# Tuning an antibody against a YbaB/EbfC family protein

The target is a YbaB/EbfC family DNA-binding protein from Weeksellaceae, possibly a single domain of it.

Target sequence: MLKNISTEKTILLRQKQEEIKRKLDQEFIIYNSGHISIRLSLLGNIIEISNPGSKGLIDIITIINEATTEARQLFDVKQAEMLQKELVNLI

Starting antibody Fv: VH: EVQLVESGGGLVQPGGSLRLSCAASGFPFGFYDMHWVRQAPGKGLEWVASIDYDDGKTYYADSVKGRFTISADTSKNTAYLQMNSLRAEDTAVYYCAREFNLFLLPINGPFDYWGQGTLVTVSS VL: DIQMTQSPSSLSASVGDRVTITCRASQSIRSYLAWYQQKPGKAPKLLIYSVRLKGSGVPSRFSGSRSGTDFTLTISSLQPEDFATYYCQQYLDYPLGWTFGQGTKVEIK

The predicted pose of the binder on its target:
Amino acid sequence: MLKNISTEKTILLRQKQEEIKRKLDQEFIIYNSGHISIRLSLLGNIIEISNPGSKGLIDIITIINEATTEARQLFDVKQAEMLQKELVNLI
Amino acid sequence: EVQLVESGGGLVQPGGSLRLSCAASGFPFGFYDMHWVRQAPGKGLEWVASIDYDDGKTYYADSVKGRFTISADTSKNTAYLQMNSLRAEDTAVYYCAREFNLFLLPINGPFDYWGQGTLVTVSS
Amino acid sequence: DIQMTQSPSSLSASVGDRVTITCRASQSIRSYLAWYQQKPGKAPKLLIYSVRLKGSGVPSRFSGSRSGTDFTLTISSLQPEDFATYYCQQYLDYPLGWTFGQGTKVEIK
């Protein structure tokens, strides 16, 4: 499918990829576990943790790792979907 | 628009055979994994079989292994389910479903489009 | 072998209610979790995939979330057209197959 894409279309796809990444870098999710809520970017940067004193440190670390894993997976899926849509429009 | 249309269901005796077809349109058929999912009357959804668009590998639920064969003909945009040695417990509505594949990210996807279903009744 | 256990099996609710349906995986499925809506006599319709991404044309009142291996579908304000049976599905990878939960029937109270 991608084998015969022109140099011009390849440059456009790279430009769209960077645009999509910049858009996704500005998104965040809220991950909930019990009484704890973690607000984080799709890149995994923690913005806020609500009610952190309700859990011990090991439990908080576990919840953070779950949250960042989910954010990363969401980033990868959304990036692939958006790029695939752009590629289909070019061919 | 994406459409999946199943056909080939009907009444068959135990031990008999049926071949179901799933005619696809509105999308590039050869880039999508295809699945069969069944639903017995009043029961939930049960995955039956899958065919991988890339390498053509097939996968089956334990309940149908050795009896059912999924295949696809990309020149006809059609998936098939050959059902042999049918049993009463195979009675169900059979749906074909398309997997939303991300060909830029090699991961599995959800079933984003389903056909209307075709009823298979296995009875004496 | 992955089991997907939904709860409750059925519930009764009124238009405007907040409805929560849960689905538990017997082992990690990461974020490979979808929700489907099925009305009587109709094929299932994809609502949510990857835990929280909406399928095509899905109203904003539907949302999904995760805590570990526990997954939740929420309908923030139930509408008349939302009375249906809901299924979760894991789609991680073979050899685990594609497993559906047993379904949750949402009925008018």
């Amino acid at each position: 499918m991608l084998k015969n894409i022109s140099t011009e279309k390849t440059i456009l796809l790279r430009q769209k990829q960077e645009e999509i990444k910049r858009k996704l870098d500005q998104e965040f999710i809220i991950y909930n576990s019990g009484h704890i809520s973690i607000r984080l970017s799709l890149l995994g940067n923690i913005i806020e943790i609500s009610n952190p004193g309700s859990k011990g440190l090991i439990d908080i670390i576990t919840i953070i790792n779950e949250a960042t894993t989910e954010a990363r997976q969401l980033f990868d899926v959304k990036q692939a979907e958006m790029l695939q849509k752009e590629l289909v429009n070019l061919i | 628009e994406v459409q999946l249309v199943e056909s080939g269901g009907g009444l068959v005796q135990p031990g008999g055979s049926l071949r179901l077809s799933c005619a696809a349109s509105g999308f590039p058929f050869g880039f999508y994994d295809m699945h069969w999912v069944r639903q017995a009357p009043g029961k939930g959804l049960e995955w039956v079989a899958s065919i991988d668009y890339d390498d053509g590998k097939t996968y089956y639920a334990d309940s149908v292994k050795g009896r059912f064969t999924i295949s696809a003909d990309t020149s006809k945009n059609t998936a098939y389910l050959q059902m042999n040695s049918l049993r009463a417990e195979d009675t169900a509505v059979y749906y074909c479903a398309r997997e939303f594949n991300l060909f830029l990210l090699p991961i599995n996807g959800p079933f984003d489009y389903w056909g209307q279903g075709t009823l298979v009744t296995v009875s004496s | 072998d992955i089991q997907m256990t939904q709860s409750p099996s059925s519930l009764s609710a009124s238009v405007g209610d907040r409805v929560t349906i849960t689905c538990r995986a017997s082992q990690s499925i990461r974020s490979y979790l979808a929700w489907y809506q099925q009305k009587p006599g109709k094929a299932p319709k994809l609502l949510i995939y990857s835990v929280r991404l909406k399928g095509s044309g899905v109203p904003s009142r539907f949302s999904g979330s995760r805590s570990g291996t526990d997954f939740t579908l929420t309908i923030s304000s139930l509408q008349p057209e939302d009375f249906a049976t809901y299924y979760c599905q894991q789609y991680l990878d073979y050899p685990l197959g594609w497993t559906f939960g047993q379904g949750t029937k949402v009925e008018i109270k």

The site centres on a helical stretch of the target from Glu70 to Leu87, with a strand from Ile29 to Ser33 alongside. The antibody's CDR-H3 lies against Asp76 to Leu87, while its light chain meets the strand and Glu70 to Glu81.

Antibody residues carry H: (heavy) or L: (light) and are numbered sequentially along each chain; unprefixed residues belong to the target. Every structure and outcome here is computed, and none has been confirmed by experiment. Each trial starts from the running best and is judged against it.

## Trial 1: H:Leu102Lys

H:Leu102, in CDR-H3, rests against Ala80 and Glu81. What does a positive charge do here?

Result: Predicted binding is sharply reduced.

No reliable pose emerges. Lysine might pair with Glu81, but leucine's nonpolar cover over Ala80 probably matters more.

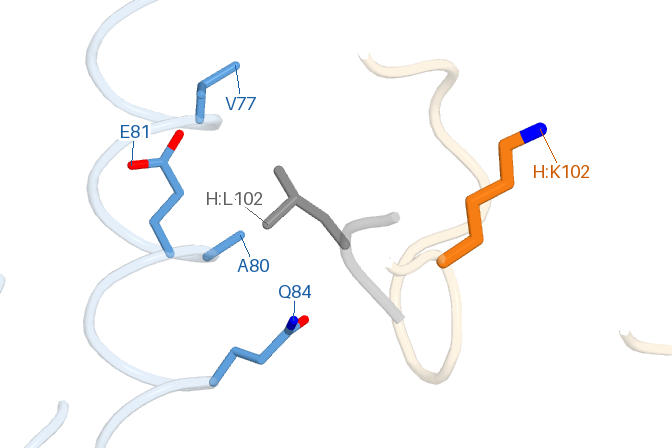
H:Leu102Lys laid onto the earlier pose near Ala80 and Glu81, with the old side chain gray, the new one orange and target residues blue. Only one of the repeated predictions is pictured each time, with dashes for its possible hydrogen bonds; the description keeps to bonds found in a majority of the models.

## Trial 2: L:Arg30Thr + L:Val51Ala

L:Arg30 in CDR-L1 leans on Gln73, and L:Val51 in CDR-L2 grazes Glu70. How do smaller residues fare?

Result: Predicted binding is essentially unchanged.

Threonine hydrogen-bonds to Gln73, while alanine makes no lasting contact. Neighbouring L:Ser31 loses its side-chain hydrogen bond and packing with Gln73, so gains and losses may cancel.

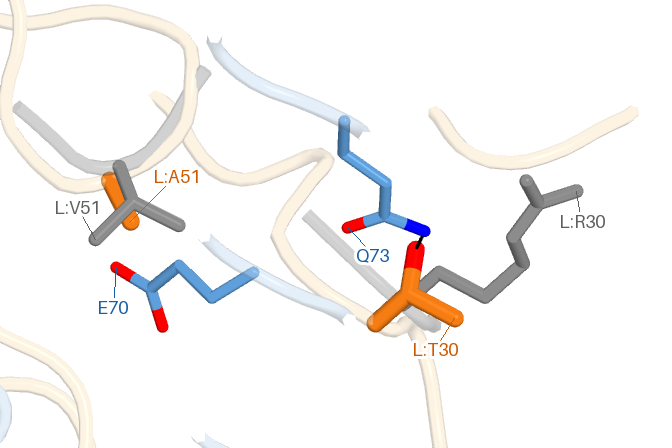
L:Arg30Thr + L:Val51Ala with Glu70 and Gln73.

## Trial 3: H:Leu104Met + L:Val51Ser

H:Leu104 in CDR-H3 sits against Leu83 and Gln84, while L:Val51 only brushes Glu70. What happens with a flexible methionine and a polar serine?

Result: Predicted affinity falls.

The complex cannot be placed with confidence. Methionine may fit less snugly than leucine, but either mutation could be responsible.

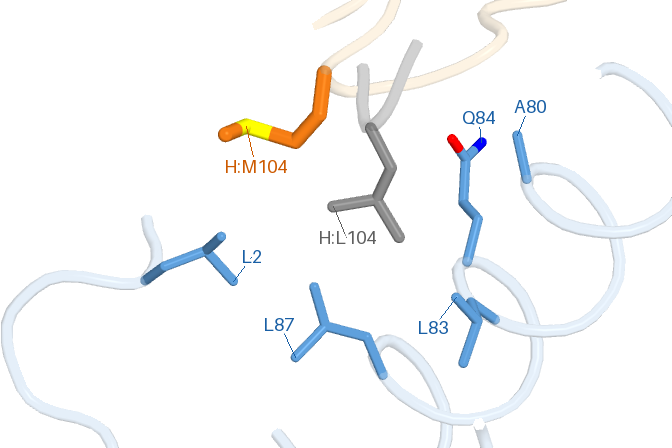
H:Leu104Met laid onto the earlier pose near Leu83, Gln84 and Leu87.

## Trial 4: H:Phe103Asn

H:Phe103 in CDR-H3 contacts Gln84 and Leu87, and its backbone hydrogen-bonds to Gln84. How does a small amide compare with the ring?

Result: Predicted affinity falls steeply.

There is no dependable pose to inspect. A polar side chain is plausibly a poor partner for the greasy surface around Leu87.

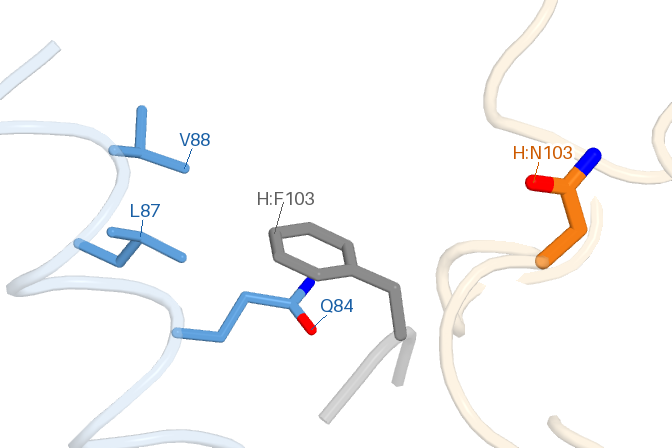
H:Phe103Asn laid onto the earlier pose near Gln84 and Leu87.

## Trial 5: H:Phe100Asn

H:Phe100, also in CDR-H3, lies against Glu81. What does the same swap do here?

Result: Predicted binding stays about level.

Asparagine hardly reaches Glu81, and L:Arg30 loses its packing on Gln73. A plain ring beside a charged residue apparently contributes little. The starting design remains the running best.

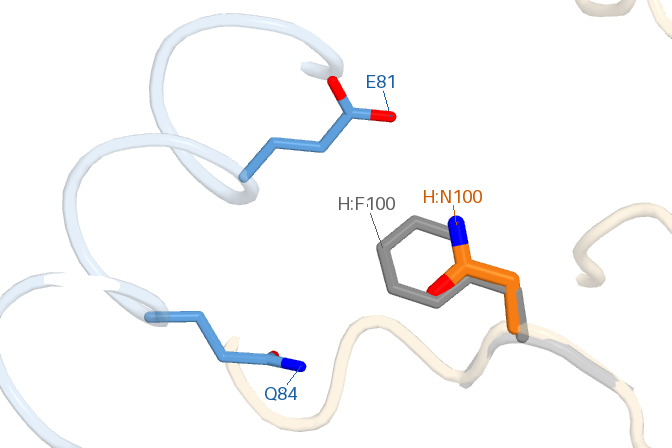
H:Phe100Asn with Glu81 and Gln84.

## Trial 6: H:Phe31Trp + H:Leu102Ala + H:Leu104Met + L:Arg30Tyr

H:Phe31 in CDR-H1 has no regular target contact. H:Leu102 touches Ala80 and Glu81, H:Leu104 touches Leu83 and Gln84, and L:Arg30 meets Gln73. What comes of changing all four?

Result: Predicted binding is greatly reduced.

The pose is uncertain, and no mutation can be singled out. Shrinking H:Leu102 is one suspect, since alanine would cover less of the helix.

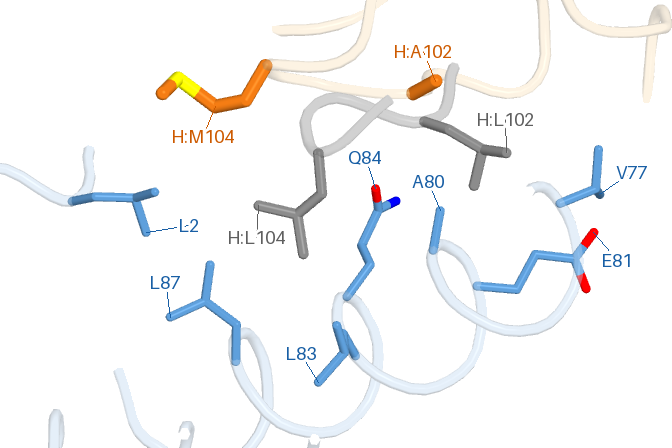
H:Leu104Met + H:Leu102Ala laid onto the earlier pose near Ala80, Glu81, Leu83 and Gln84.

## Trial 7: L:Ser31Ile

L:Ser31 in CDR-L1 packs against Gln73 and hydrogen-bonds to it through both backbone and side chain. What if a hydrophobic branch replaces its hydroxyl?

Result: Predicted binding is improved, and this becomes the running best.

Isoleucine spans Glu70, Gln73 and Leu74. Covering Leu74 and the carbon stems of two polar residues seems to outweigh the lost hydrogen bonding, which water can often supply at an exposed site.

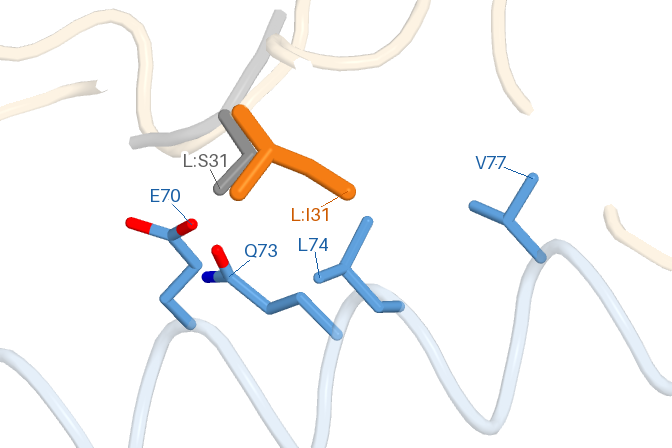
L:Ser31Ile with Glu70, Gln73 and Leu74.

## Trial 8: L:Leu53Val

L:Leu53 in CDR-L2 bridges Leu74 and Lys78. What difference does one carbon fewer make?

Result: Predicted affinity falls.

Valine keeps Lys78 but misses Leu74, suggesting that reach matters here as well as hydrophobicity.

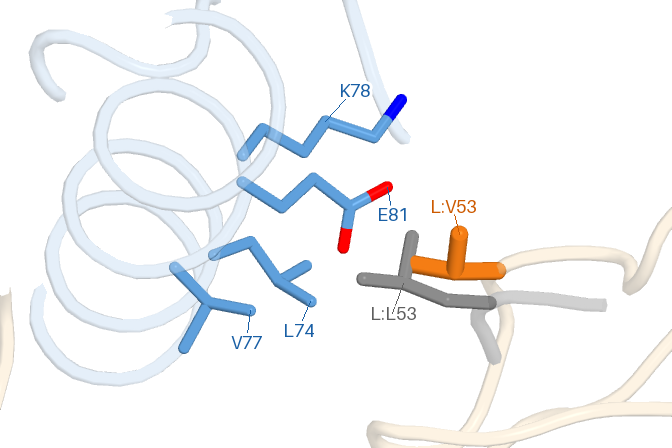
L:Leu53Val with Leu74, Val77 and Lys78.

## Trial 9: L:Ile31Val + L:Tyr49Leu

L:Ile31 covers Glu70, Gln73 and Leu74, and the framework residue L:Tyr49 hydrogen-bonds to Glu81. How does a smaller aliphatic pair perform?

Result: Predicted binding drops a long way.

Valine retains only Gln73, and leucine just skims Val77, with no hydroxyl for Glu81. The pose shifts: the heavy chain picks up contacts, including CDR-H1 on Gln84 and Leu87, but H:Phe103 loses its backbone bond to Gln84. Either mutation may have loosened the fit.

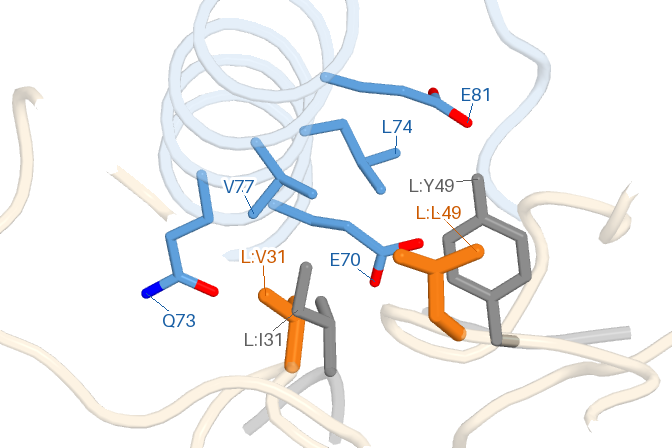
L:Ile31Val + L:Tyr49Leu with Gln73, Leu74, Val77 and Glu81.

## Trial 10: H:Phe103Leu + H:Leu104Ile + H:Leu105Asn + L:Val51Glu

H:Phe103 and H:Leu104 together cover Leu83, Gln84 and Leu87. H:Leu105 lies on Asp76, Val77 and Ala80, and L:Val51 grazes Glu70. What follows from reshaping CDR-H3 and adding a charge?

Result: Predicted affinity falls heavily.

H:Leu103 reaches Met1, and H:Ile104 adds Leu2 and Leu87. However, H:Asn105 loses Val77, L:Glu51 sits near the like-charged Glu70, and L:Gly68 loses its backbone bond to Tyr31. Lost packing and charge repulsion are both plausible causes.

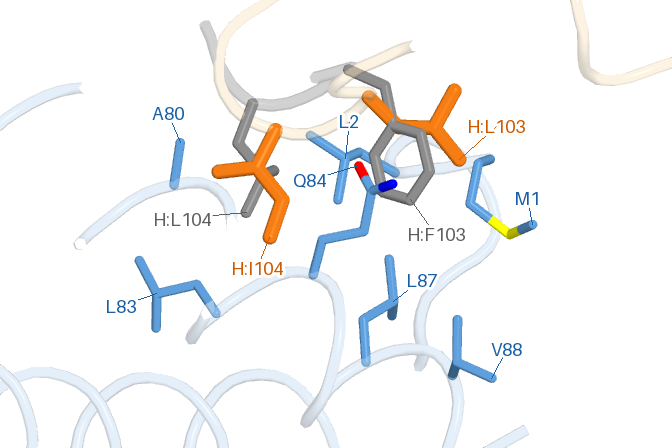
H:Leu104Ile + H:Phe103Leu with Met1, Leu2, Gln84 and Leu87.

## Trial 11: H:Phe103Ile

H:Phe103 still touches Gln84 and Leu87. How does an aliphatic side chain do on its own?

Result: Predicted binding is effectively unchanged, so the running best stays.

Isoleucine keeps the backbone bond and packing with Gln84, though it loses Leu87 and H:Leu104 slips off Gln84. Set beside asparagine, this suggests that the position needs a nonpolar residue but can do without a ring.

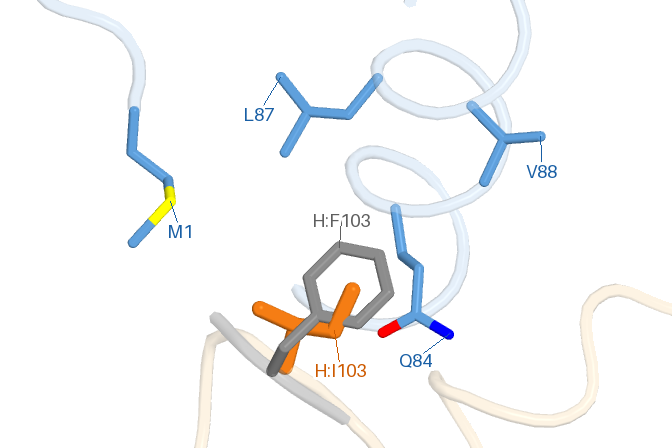
H:Phe103Ile with Gln84 and Leu87.

## Trial 12: H:Phe103Val + H:Leu104Phe

H:Phe103 contacts Gln84 and Leu87, and H:Leu104 contacts Leu83 and Gln84. What if the ring moves one position along?

Result: Predicted affinity rises, and both mutations join the running best.

H:Phe104 nestles among Leu2, Ala80, Leu83, Gln84 and Leu87. H:Val103 touches Leu2 and Gln84 and preserves the backbone bond. The ring probably fills this leucine-rich patch better from its new position, although neither mutation is tested alone.

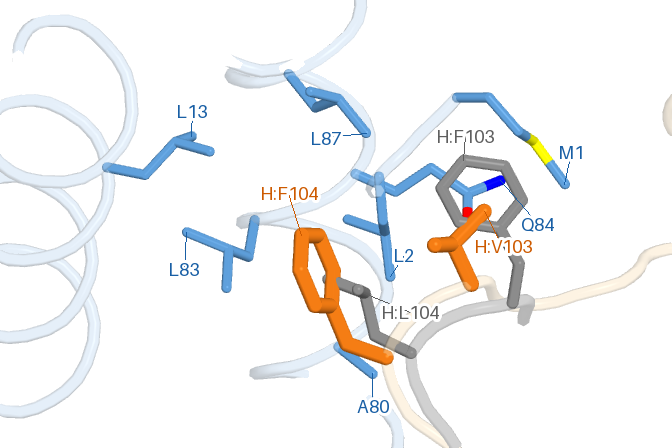
H:Leu104Phe + H:Phe103Val with Leu2, Ala80, Leu83, Gln84 and Leu87.

## Trial 13: H:Phe31Gly + H:Val103Phe + H:Leu105Gly + L:Tyr49Phe

H:Phe31 now touches Met1, and H:Val103 meets Leu2 and Gln84. H:Leu105 covers Asp76, Val77 and Ala80, while L:Tyr49 bonds to Glu81. How do two glycines and two phenylalanines fare?

Result: Predicted binding is much reduced.

No trustworthy pose is found. Removing the H:Leu105 side chain or the L:Tyr49 hydroxyl could be costly, and adjacent rings might crowd CDR-H3, but these effects cannot be separated.

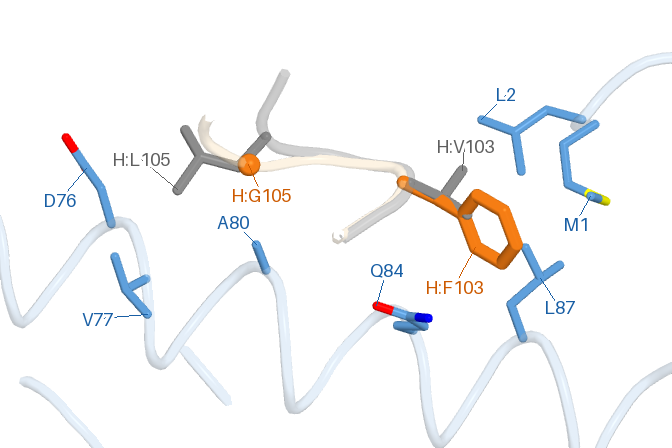
H:Val103Phe + H:Leu105Gly with Leu2, Asp76, Val77, Ala80 and Gln84.

## Trial 14: H:Leu105Trp

H:Leu105 sits over Asp76, Val77 and Ala80. What does a much larger hydrophobe do?

Result: Predicted affinity falls markedly.

Tryptophan only brushes Asp76 and Ala80. H:Val103 also loses its packing on Gln84, and H:Phe104 loses Ala80. The bulky ring seems to fit poorly and unsettle its neighbours.

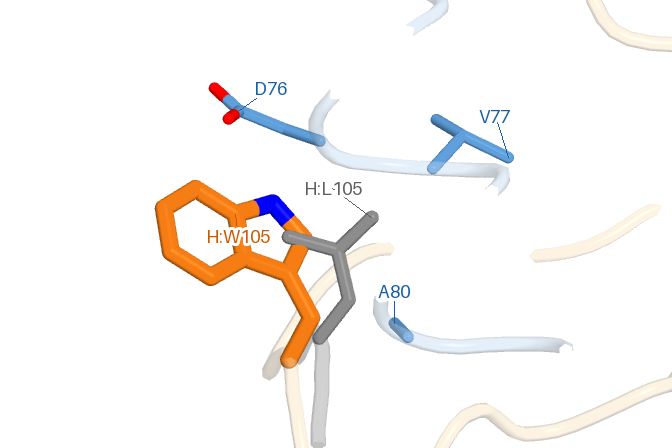
H:Leu105Trp with Asp76, Val77 and Ala80.

## Trial 15: H:Phe31Asp + H:Phe100Tyr + L:Arg30Gly + L:Leu92Tyr

H:Phe31 touches Met1, H:Phe100 lies against Glu81, and L:Arg30 leans on Gln73. L:Leu92 in CDR-L3 has no lasting target contact. What does this combination bring?

Result: Predicted binding is improved, and all four are carried forward.

H:Tyr100 keeps the packing on Glu81 and adds a hydrogen bond to it. H:Asp31 and L:Gly30 scarcely meet their former partners, and L:Tyr92 makes no steady contact. The new hydroxyl is the most visible explanation, though its share is not isolated.

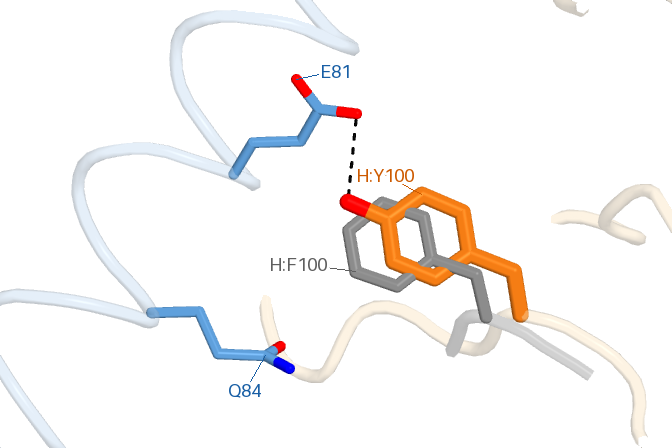
H:Phe100Tyr with Glu81 and Gln84.

## The final design

The best design overall comes from trial 15. It has a confidently modelled interface and far better predicted binding than the start, and carries H:Phe31Asp + H:Phe100Tyr + H:Phe103Val + H:Leu104Phe + L:Arg30Gly + L:Ser31Ile + L:Leu92Tyr.

Final sequence: VH: EVQLVESGGGLVQPGGSLRLSCAASGFPFGDYDMHWVRQAPGKGLEWVASIDYDDGKTYYADSVKGRFTISADTSKNTAYLQMNSLRAEDTAVYYCAREYNLVFLPINGPFDYWGQGTLVTVSS VL: DIQMTQSPSSLSASVGDRVTITCRASQSIGIYLAWYQQKPGKAPKLLIYSVRLKGSGVPSRFSGSRSGTDFTLTISSLQPEDFATYYCQQYYDYPLGWTFGQGTKVEIK

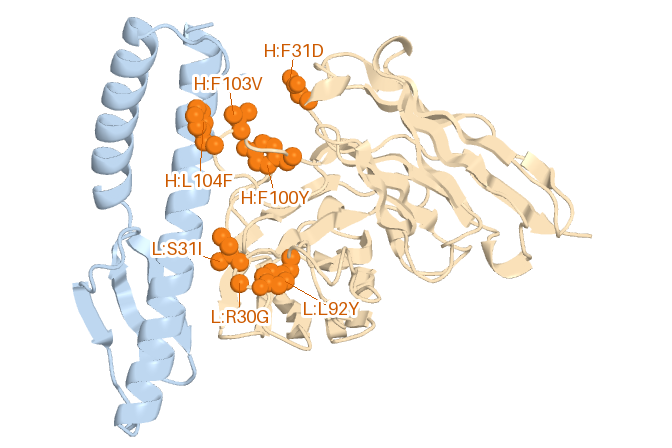
The whole final complex, with the target pale blue, the antibody pale orange and side chains that differ from the start as orange spheres.

## What this target wants

The predictions favor well-fitted nonpolar side chains along the helix: L:Ile31 and L:Leu53 on Leu74, H:Leu102 and H:Leu105 around Ala80, and H:Phe104 among Leu2, Leu13, Leu83 and Leu87. Beside that ring, they favor a compact H:Val103 whose backbone bonds to Gln84.

Polar contacts complete the modelled interface. H:Tyr100 and L:Tyr49 hydrogen-bond to Glu81, L:Arg52 and L:Arg66 form salt bridges with Glu70, and L:Ser67 and L:Gly68 bond to the strand. These last four positions are never varied, so their importance is inferred from structure alone.

The predictions argue against lysine in place of H:Leu102, asparagine at H:103, tryptophan in place of H:Leu105, and shortening L:Leu53. With less certainty, since the evidence comes from combined mutations, they also discourage removing the L:Tyr49 hydroxyl, stripping nonpolar bulk from H:Leu105, or placing a negative charge beside Glu70.